Nanobody variants against a MarR family regulator

The binder, a nanobody, covers a surface where helices meet strands on a DNA-binding MarR family transcriptional regulator from Actinomycetes. The helices present aliphatic side chains edged by polar ones, while the strands offer backbone groups, histidines and charged residues.

Target sequence: MTEPGTGGPADPLGAPSDAAAEDEAFDELVHAPLRLRTCALLDQAHDVRFAVLQEVLGVSASVLSKHVSALGRAGYVTVGKHWADQRTRTTVRLTPAGRRAYRAHVAALRAIVGEG

Starting nanobody: EVQLVESGGGLVQPGGSLRLSCAASGFTFTPLDAIHWVRRAPGKGEELVARIWIFSGRTYYADSVKGRFTISADISKNTAYLQMNSLRVEDTAVYYCARVNYAGNDDDYDDPTVHWGQGTLVTVSS

Folding the sequences together gives this model.
């Protein structure tokens, strides 16, 4: 009975007991403090006005714009422009890929800090 | 169902104080929720008096009330307050609270969801 130079025939992939189990994948872009908070707000909504994100997060337009642009370049958010109340309004929403990346990142964080 | 109930209105002399309450039920506040106080004086349109972002605590006040009115919230009681000091005759109005949620939906890209209370009358008169 001979073992190869690697570990035994353990099954490292337990069958999920739940078809809704999320992937776990730490995401460096999402992990930045402001981007993480932005994604958390957007995950609770279909879209959010840029000005509302500024107010809730307590940041300037230029700071928020930089981080939203970074998320946009990764394909995690889209920016919409809408005419309403006699003005153009800018909104931000998570894409399906961005929502998946955020939720996978949260799942990876839970694994790191323990599921309490 | 979402309900907002204002209380604390009444008759007061100029220079007096009142504290309005807005008790909310049927939902849990989120970081995208704000409470607005809006007033309507006889023969006049609506004026946004004050707003508070429930979780961040950031506030707005109309210029006509700055330094005299204070908006606050107690998340554990699902209640917002408007402390009105140094009241003037021109503050006479029906005061409404509104819950405004900025989460959006599939059919509405930037229109918030709004729920209104029934209003409470404030009369400032000698």
């Amino acid at each position: 009975m001979t073992e190869p130079g690697t570990g035994g025939p353990a099954d490292p992939l337990g069958a999920p007991s739940d078809a809704a189990a999320e992937d776990e994948a730490f995401d460096e872009l999402v992990h930045a403090p402001l981007r993480l908070r932005t994604c958390a707000l957007l995950d609770q909504a279909h879209d959010v006005r840029f000005a509302v994100l500024q107010e809730v997060l307590g940041v300037s337009a230029s700071v928020l714009s930089k981080h939203v642009s970074a998320l946009g370049r990764a394909g995690y958010v889209t920016v919409g422009k809408h005419w309403a109340d006699q003005r153009t309004r800018t909104t931000v929403r998570l894409t399906p890929a961005g929502r998946r990346a955020y939720r996978a990142h949260v799942a990876a964080l839970r694994a790191i800090v323990g599921e309490g | 169902e979402v309900q907002l109930v204002e209380s604390g209105g009444g008759l007061v002399q100029p220079g007096g104080s009142l504290r309005l309450s807005c008790a909310a039920s049927g939902f849990t506040f989120t970081p995208l929720d704000a409470i607005h106080w809006v007033r309507r004086a006889p023969g006049k349109g609506e004026e946004l008096v004050a707003r508070i972002w429930i979780f961040s605590g950031r506030t707005y006040y109309a210029d006509s009330v700055k330094g005299r009115f204070t908006i606050s919230a107690d998340i554990s009681k699902n209640t917002a307050y408007l402390q009105m000091n140094s009241l003037r005759v021109e503050d006479t109005a029906v005061y409404y609270c509104a819950r405004v949620n900025y989460a959006g939906n599939d059919d509405d890209y930037d229109d918030p969801t709004v729920h209104w209370g029934q209003g409470t009358l404030v009369t400032v008169s000698s």

Residues are numbered sequentially along each chain, not by an antibody scheme. Every structure here is a model, and every statement about binding is predicted from that model rather than measured. Each trial mutates the baseline, the best nanobody so far.

Trial 1. A103->V alters a CDR3 alanine that rests on target A45 and forms backbone hydrogen bonds with target H46 and D47. Predicted affinity decreases. The variant cannot be placed reliably on the target; a second methyl group on a branched side chain may be awkward where the two backbones pair.

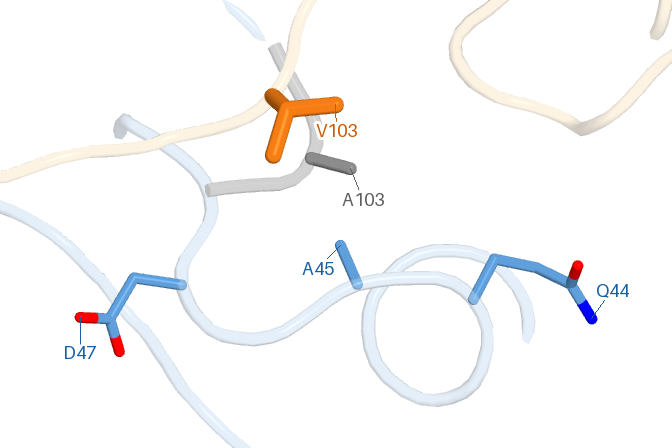
A103->V beside target Q44, A45 and D47, with the old side chain gray, the new one orange and target residues blue. The close-ups each come from a single predicted structure, whose polar contacts are dashed; the text counts only contacts that most of the models share.

Trial 2. A103->T changes the same alanine, and D106->S replaces a CDR3 aspartate that grazes target H46. Predicted affinity holds about level, and the baseline stays. T103 only skims target Q44 through D47, and S106 has no steady partner. Binder P31 gains contact with target Q44 as binder Y102 leaves target R49, so gains and losses may cancel.

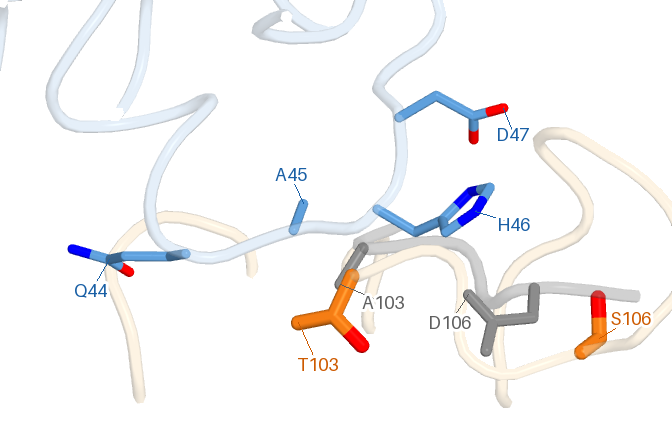
A103->T and D106->S near target Q44, A45, H46 and D47.

Trial 3. T30->P and L32->W both fall in CDR1, where the threonine brushes target Q44 and the leucine lies against target V48. The pair decreases predicted affinity, and no dependable complex emerges. Proline may distort the loop, or tryptophan may overfill the leucine's space, but the trial cannot separate them.

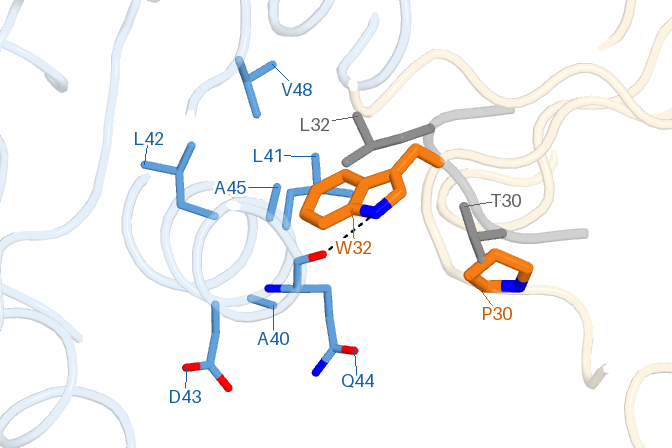
T30->P and L32->W with target A40 through A45 and V48.

Trial 4. G104->A adds a methyl group to a CDR3 glycine in faint contact with target H46 and D47. The result is a decrease in predicted affinity. The binding geometry becomes uncertain, so contacts offer no explanation.

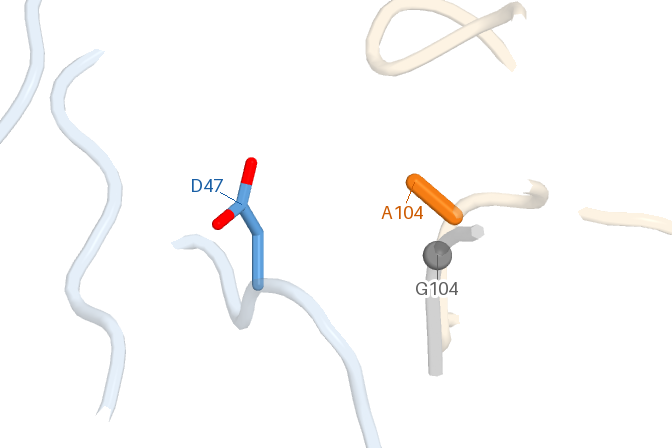
G104->A next to target D47.

Trial 5. A103->Y puts an aromatic ring in place of the alanine that sits on target A45. Predicted affinity decreases, with no reliable placement of the binder. As with valine, a plausible cause is crowding of the backbone pairing with target H46 and D47.

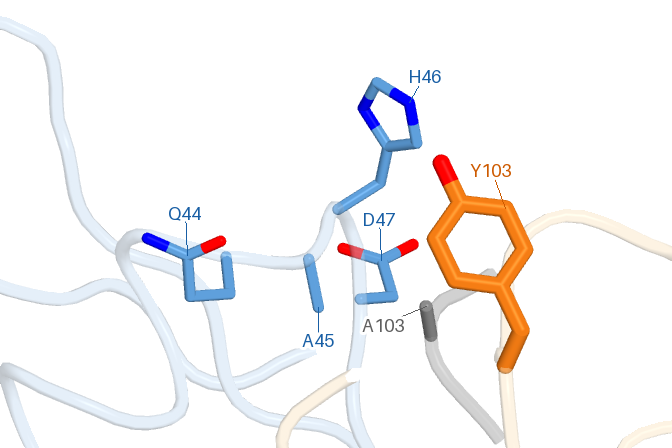
A103->Y among target Q44, A45, H46 and D47.

Trial 6. D110->F replaces a CDR3 aspartate that contacts target R49 and forms a salt bridge with target R89. Predicted affinity is essentially unchanged, and the mutation is not kept. F110 lies against target H82, A84 and R89, while binder Y102 loses target R49. The new packing may roughly repay the lost ion pair.

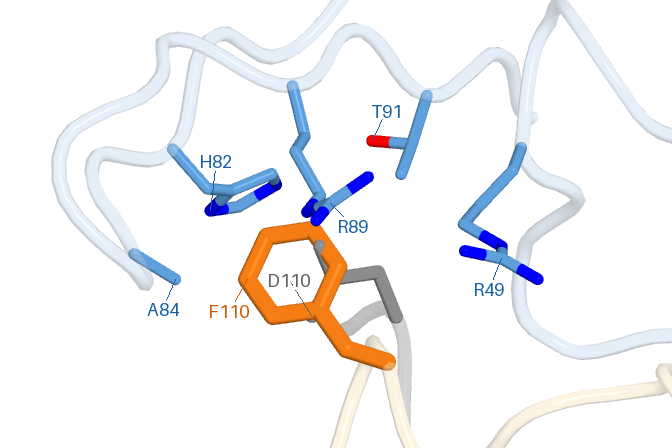
D110->F with target R49, H82, A84, R89 and T91.

Trial 7. G104->Y installs a large ring at the glycine bordering target H46 and D47. Relative to the baseline, still the starting design, predicted affinity decreases. No trustworthy structure results; in this sequence, the loop may not adapt to the replacement.

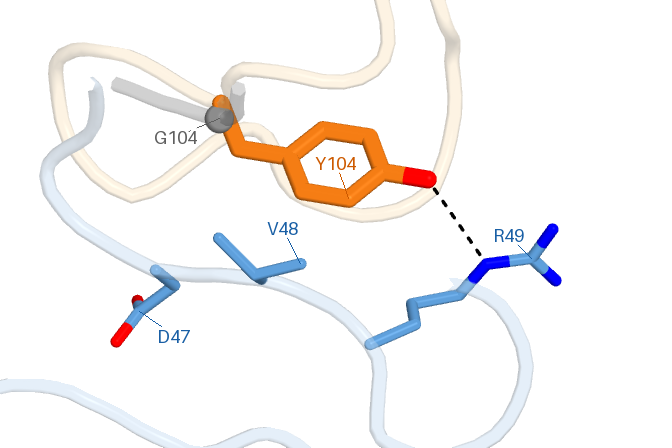
G104->Y alongside target D47, V48 and R49.

Trial 8. S56->Q and R58->Y modify CDR2. The serine scarcely reaches target V56, and the arginine meets target G58 and hydrogen-bonds to the backbone of target E55. Predicted affinity increases, and both mutations enter the baseline. Q56 now presses on target V56, and Y58 covers target E55, V56 and G58. Fuller burial of this helix end is the likely benefit, although neither mutation is tested alone.

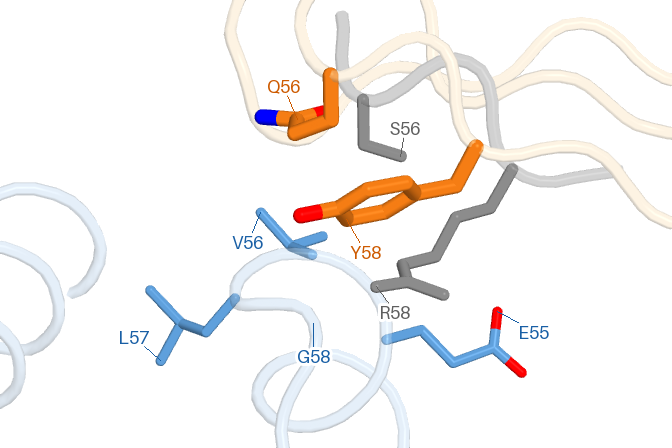
S56->Q and R58->Y at target E55, V56, L57 and G58.

Trial 9. P31->L exchanges a CDR1 proline that, in this baseline, lightly touches target L41, Q44 and V56. Little happens to predicted affinity, so proline stays. L31 fits against target A40, L41 and Q44, and its backbone hydrogen-bonds to that glutamine. Binder Y58 loses its packing on target E55, which may offset the gain.

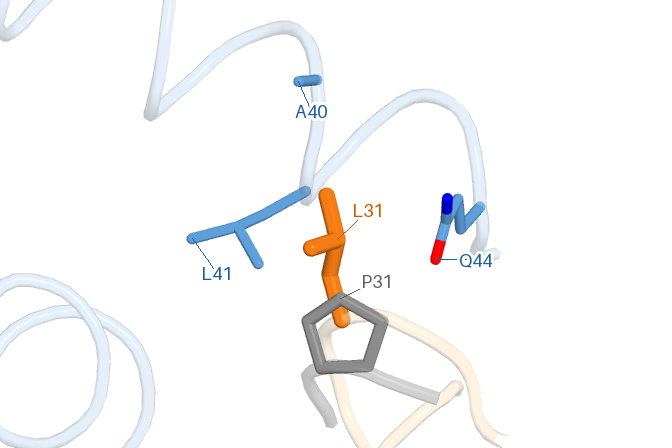
P31->L facing target A40, L41 and Q44.

Trial 10. Y58->L removes the ring lying across target E55, V56 and G58, while G104->S changes the glycine near target H46 and D47. Together they decrease predicted affinity. Without a well-defined complex, the cost could lie in lost ring packing, an altered CDR3 or both.

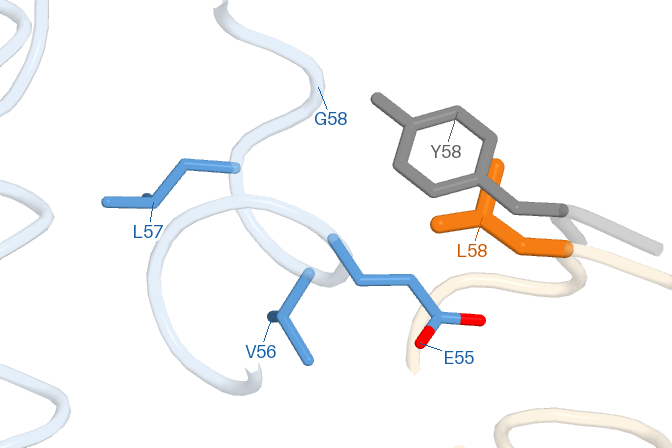
Y58->L near target E55, V56, L57 and G58.

Trial 11. G104->Y is tried with the revised CDR2, the glycine still just reaching target H46 and D47. Predicted affinity decreases sharply. Once more the model finds no convincing arrangement, suggesting that the added CDR2 contacts cannot compensate for tyrosine here.

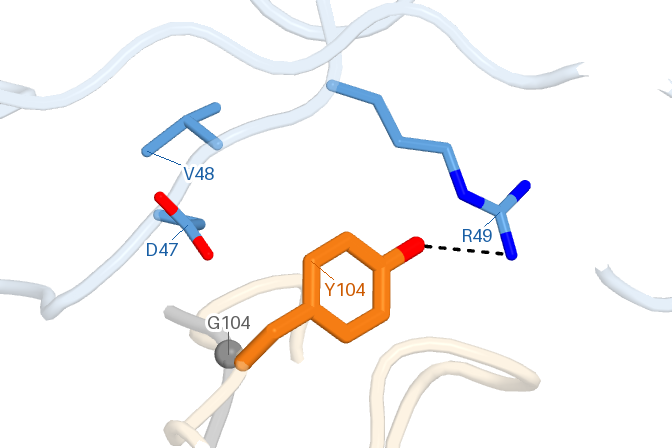
G104->Y with target D47, V48 and R49.

Trial 12. W53->I replaces the CDR2 tryptophan that spans target V52, E55 and V56 and hydrogen-bonds to the glutamate. A large decrease in predicted affinity follows, and the binder's position becomes uncertain. Isoleucine is hydrophobic too, but it lacks a side-chain hydrogen-bond donor and is probably too small to cover both valines.

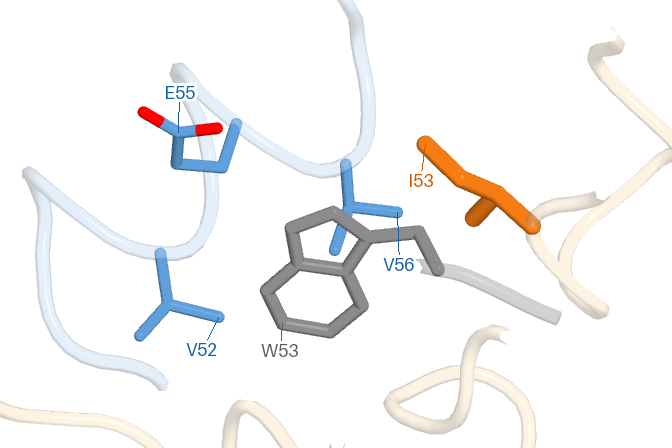
W53->I opposite target V52, E55 and V56.

Trial 13. N105->I changes a CDR3 asparagine in marginal contact with target H46 and D47. Predicted affinity increases, making this the baseline. I105 itself only grazes target H46, so the effect appears indirect, through a resettled loop. Binder G104 gains backbone hydrogen bonds with target H46 and D47, and binder D107 forms a salt bridge with target R93. In exchange, binder A103 loses its bond to target H46, and binder D110 loses a salt bridge to target R49.

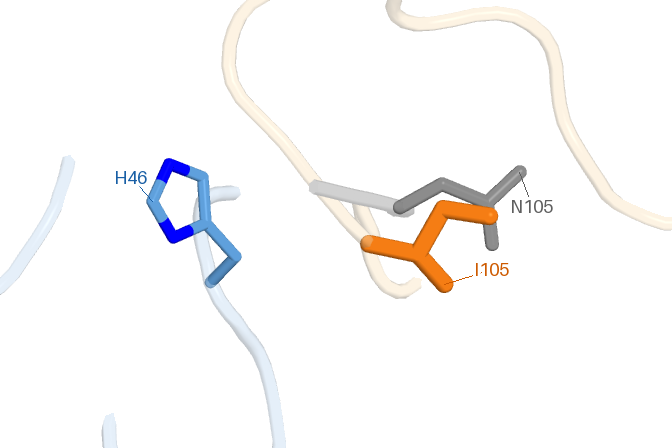
N105->I beside target H46.

Trial 14. Y102->L substitutes for the CDR3 tyrosine that leans on target V52. Predicted affinity decreases steeply. No reliable complex is available, but the ring may supply a broad contact with the helix, or support for the loop, that leucine cannot.

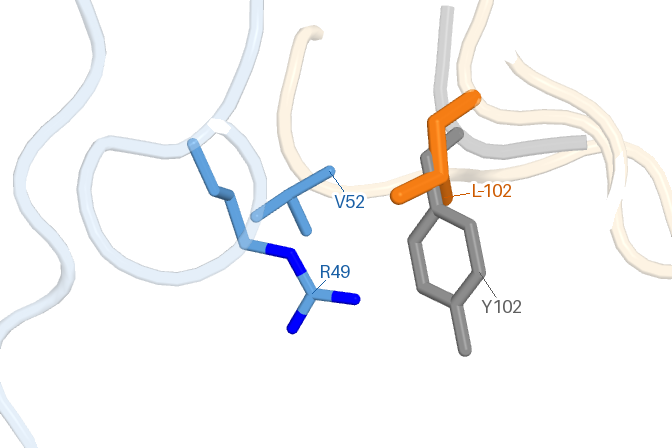
Y102->L, laid onto the earlier design's pose, with target R49 and V52.

Trial 15. D110->G deletes a carboxylate that now sits close to the like charge of target D47. The mutation increases predicted affinity and is carried forward. The G110 backbone hydrogen-bonds to target R49, the backbone of binder Y109 bonds to target R89, and binder A103 regains target H46. The bonds that binder G104 and D107 acquired in trial 13 disappear. Relief of repulsion and a more flexible backbone may both contribute, since removing the charge with phenylalanine made little difference in the starting design.

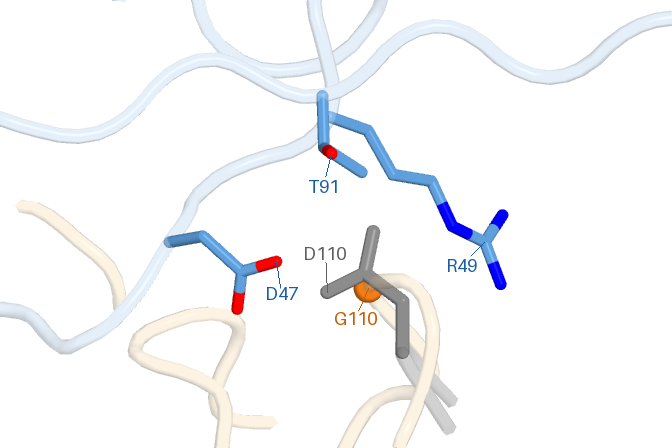
D110->G among target D47, R49 and T91.

Trial 16. P31->N, R51->K, I105->Y and Y109->H span all three CDRs. Beforehand, P31 rests on target L41, R51 brushes target E55, I105 skims target H46, and Y109 contacts target H82 while its backbone bonds to target R89. Predicted affinity decreases, and the set is dropped. N31 keeps the proline's contact, K51 forms a salt bridge with target E55, and Y105 grazes target H46 and D47. H109 retains both partners and adds a hydrogen bond to target H82. These contacts do not account for the decrease.

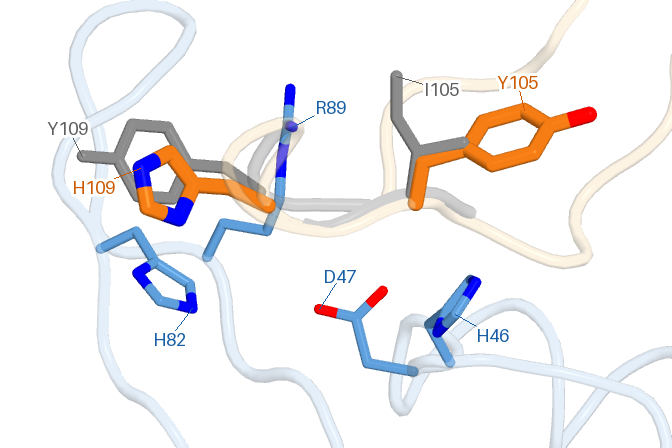
Y109->H and I105->Y with target H46, D47, H82 and R89.

Trial 17. P31->L, Y58->R, G104->L and I105->N arrive together. The proline lies on target L41 and the tyrosine on target E55 and V56; the glycine and isoleucine lightly touch target H46, the glycine also reaching D47. Predicted affinity increases, and all four join the baseline. L31 meets target A40 and Q44, and binder L32 also reaches that glutamine. R58 contacts target G58 and hydrogen-bonds to the target backbone at E55, V56 and L57, despite the nearby positive charge of target R37. L104 pairs its backbone with target H46 and D47 and lies against target D47 and R49. These gains apparently outweigh the loss of hydrogen bonds from binder W53 to target E55 and binder A103 to target H46, and of a salt bridge from binder D111 to target R49. No single mutation can take the credit, and leucine at 104 may depend on its companions.

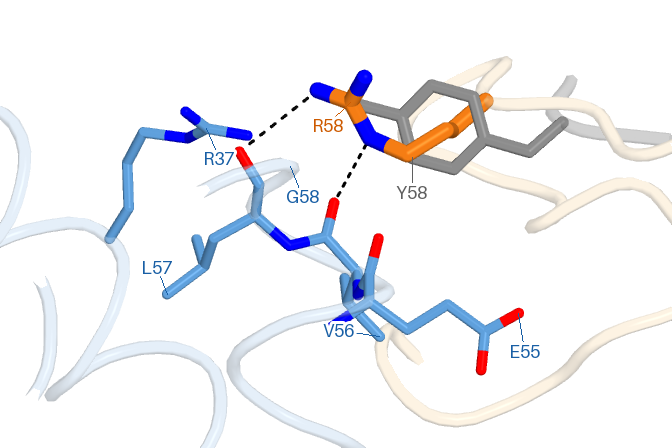
Y58->R near target R37, E55, V56, L57 and G58.

The design from trial 17 is the best overall, with a large increase in predicted affinity over the start and a confidently modeled interface. Because positions 58 and 105 return to their starting residues, its net mutations are P31->L, S56->Q, G104->L and D110->G.

Final nanobody: EVQLVESGGGLVQPGGSLRLSCAASGFTFTLLDAIHWVRRAPGKGEELVARIWIFQGRTYYADSVKGRFTISADISKNTAYLQMNSLRVEDTAVYYCARVNYALNDDDYGDPTVHWGQGTLVTVSS

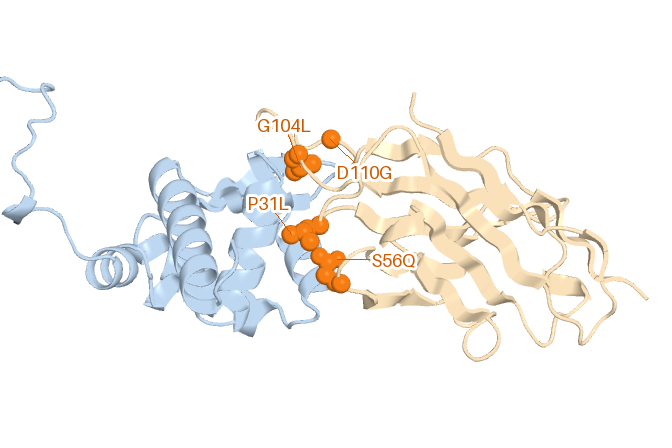
The whole final complex, with the target pale blue, the binder pale orange and side chains that differ from the start as orange spheres.

On the target's helices, the predictions favor aromatic cover: binder W53 over target V52, E55 and V56, and binder Y102 against target V52. The aliphatic replacement tried at each is very costly. Around this core, the best design has leucines at 31 and 32 for the patch from target A40 to V48, glutamine at 56 against target V56, and arginine at 51 paired with target E55. Binder position 58 can serve the helix end with either arginine's hydrogen bonds or tyrosine's ring.

Along the strands, the predictions favor a CDR3 backbone paired with target H46 and D47, with a small alanine at binder 103 and binder Y109 against target H82. Glycine is preferred at binder 110 over an aspartate that approaches target D47. Valine and tyrosine at binder 103 are best avoided, as are proline at 30 combined with tryptophan at 32. Binder position 104 calls for care: alanine and tyrosine alone decrease predicted affinity, serine appears only in a losing pair, and leucine is favored only as part of a combined change.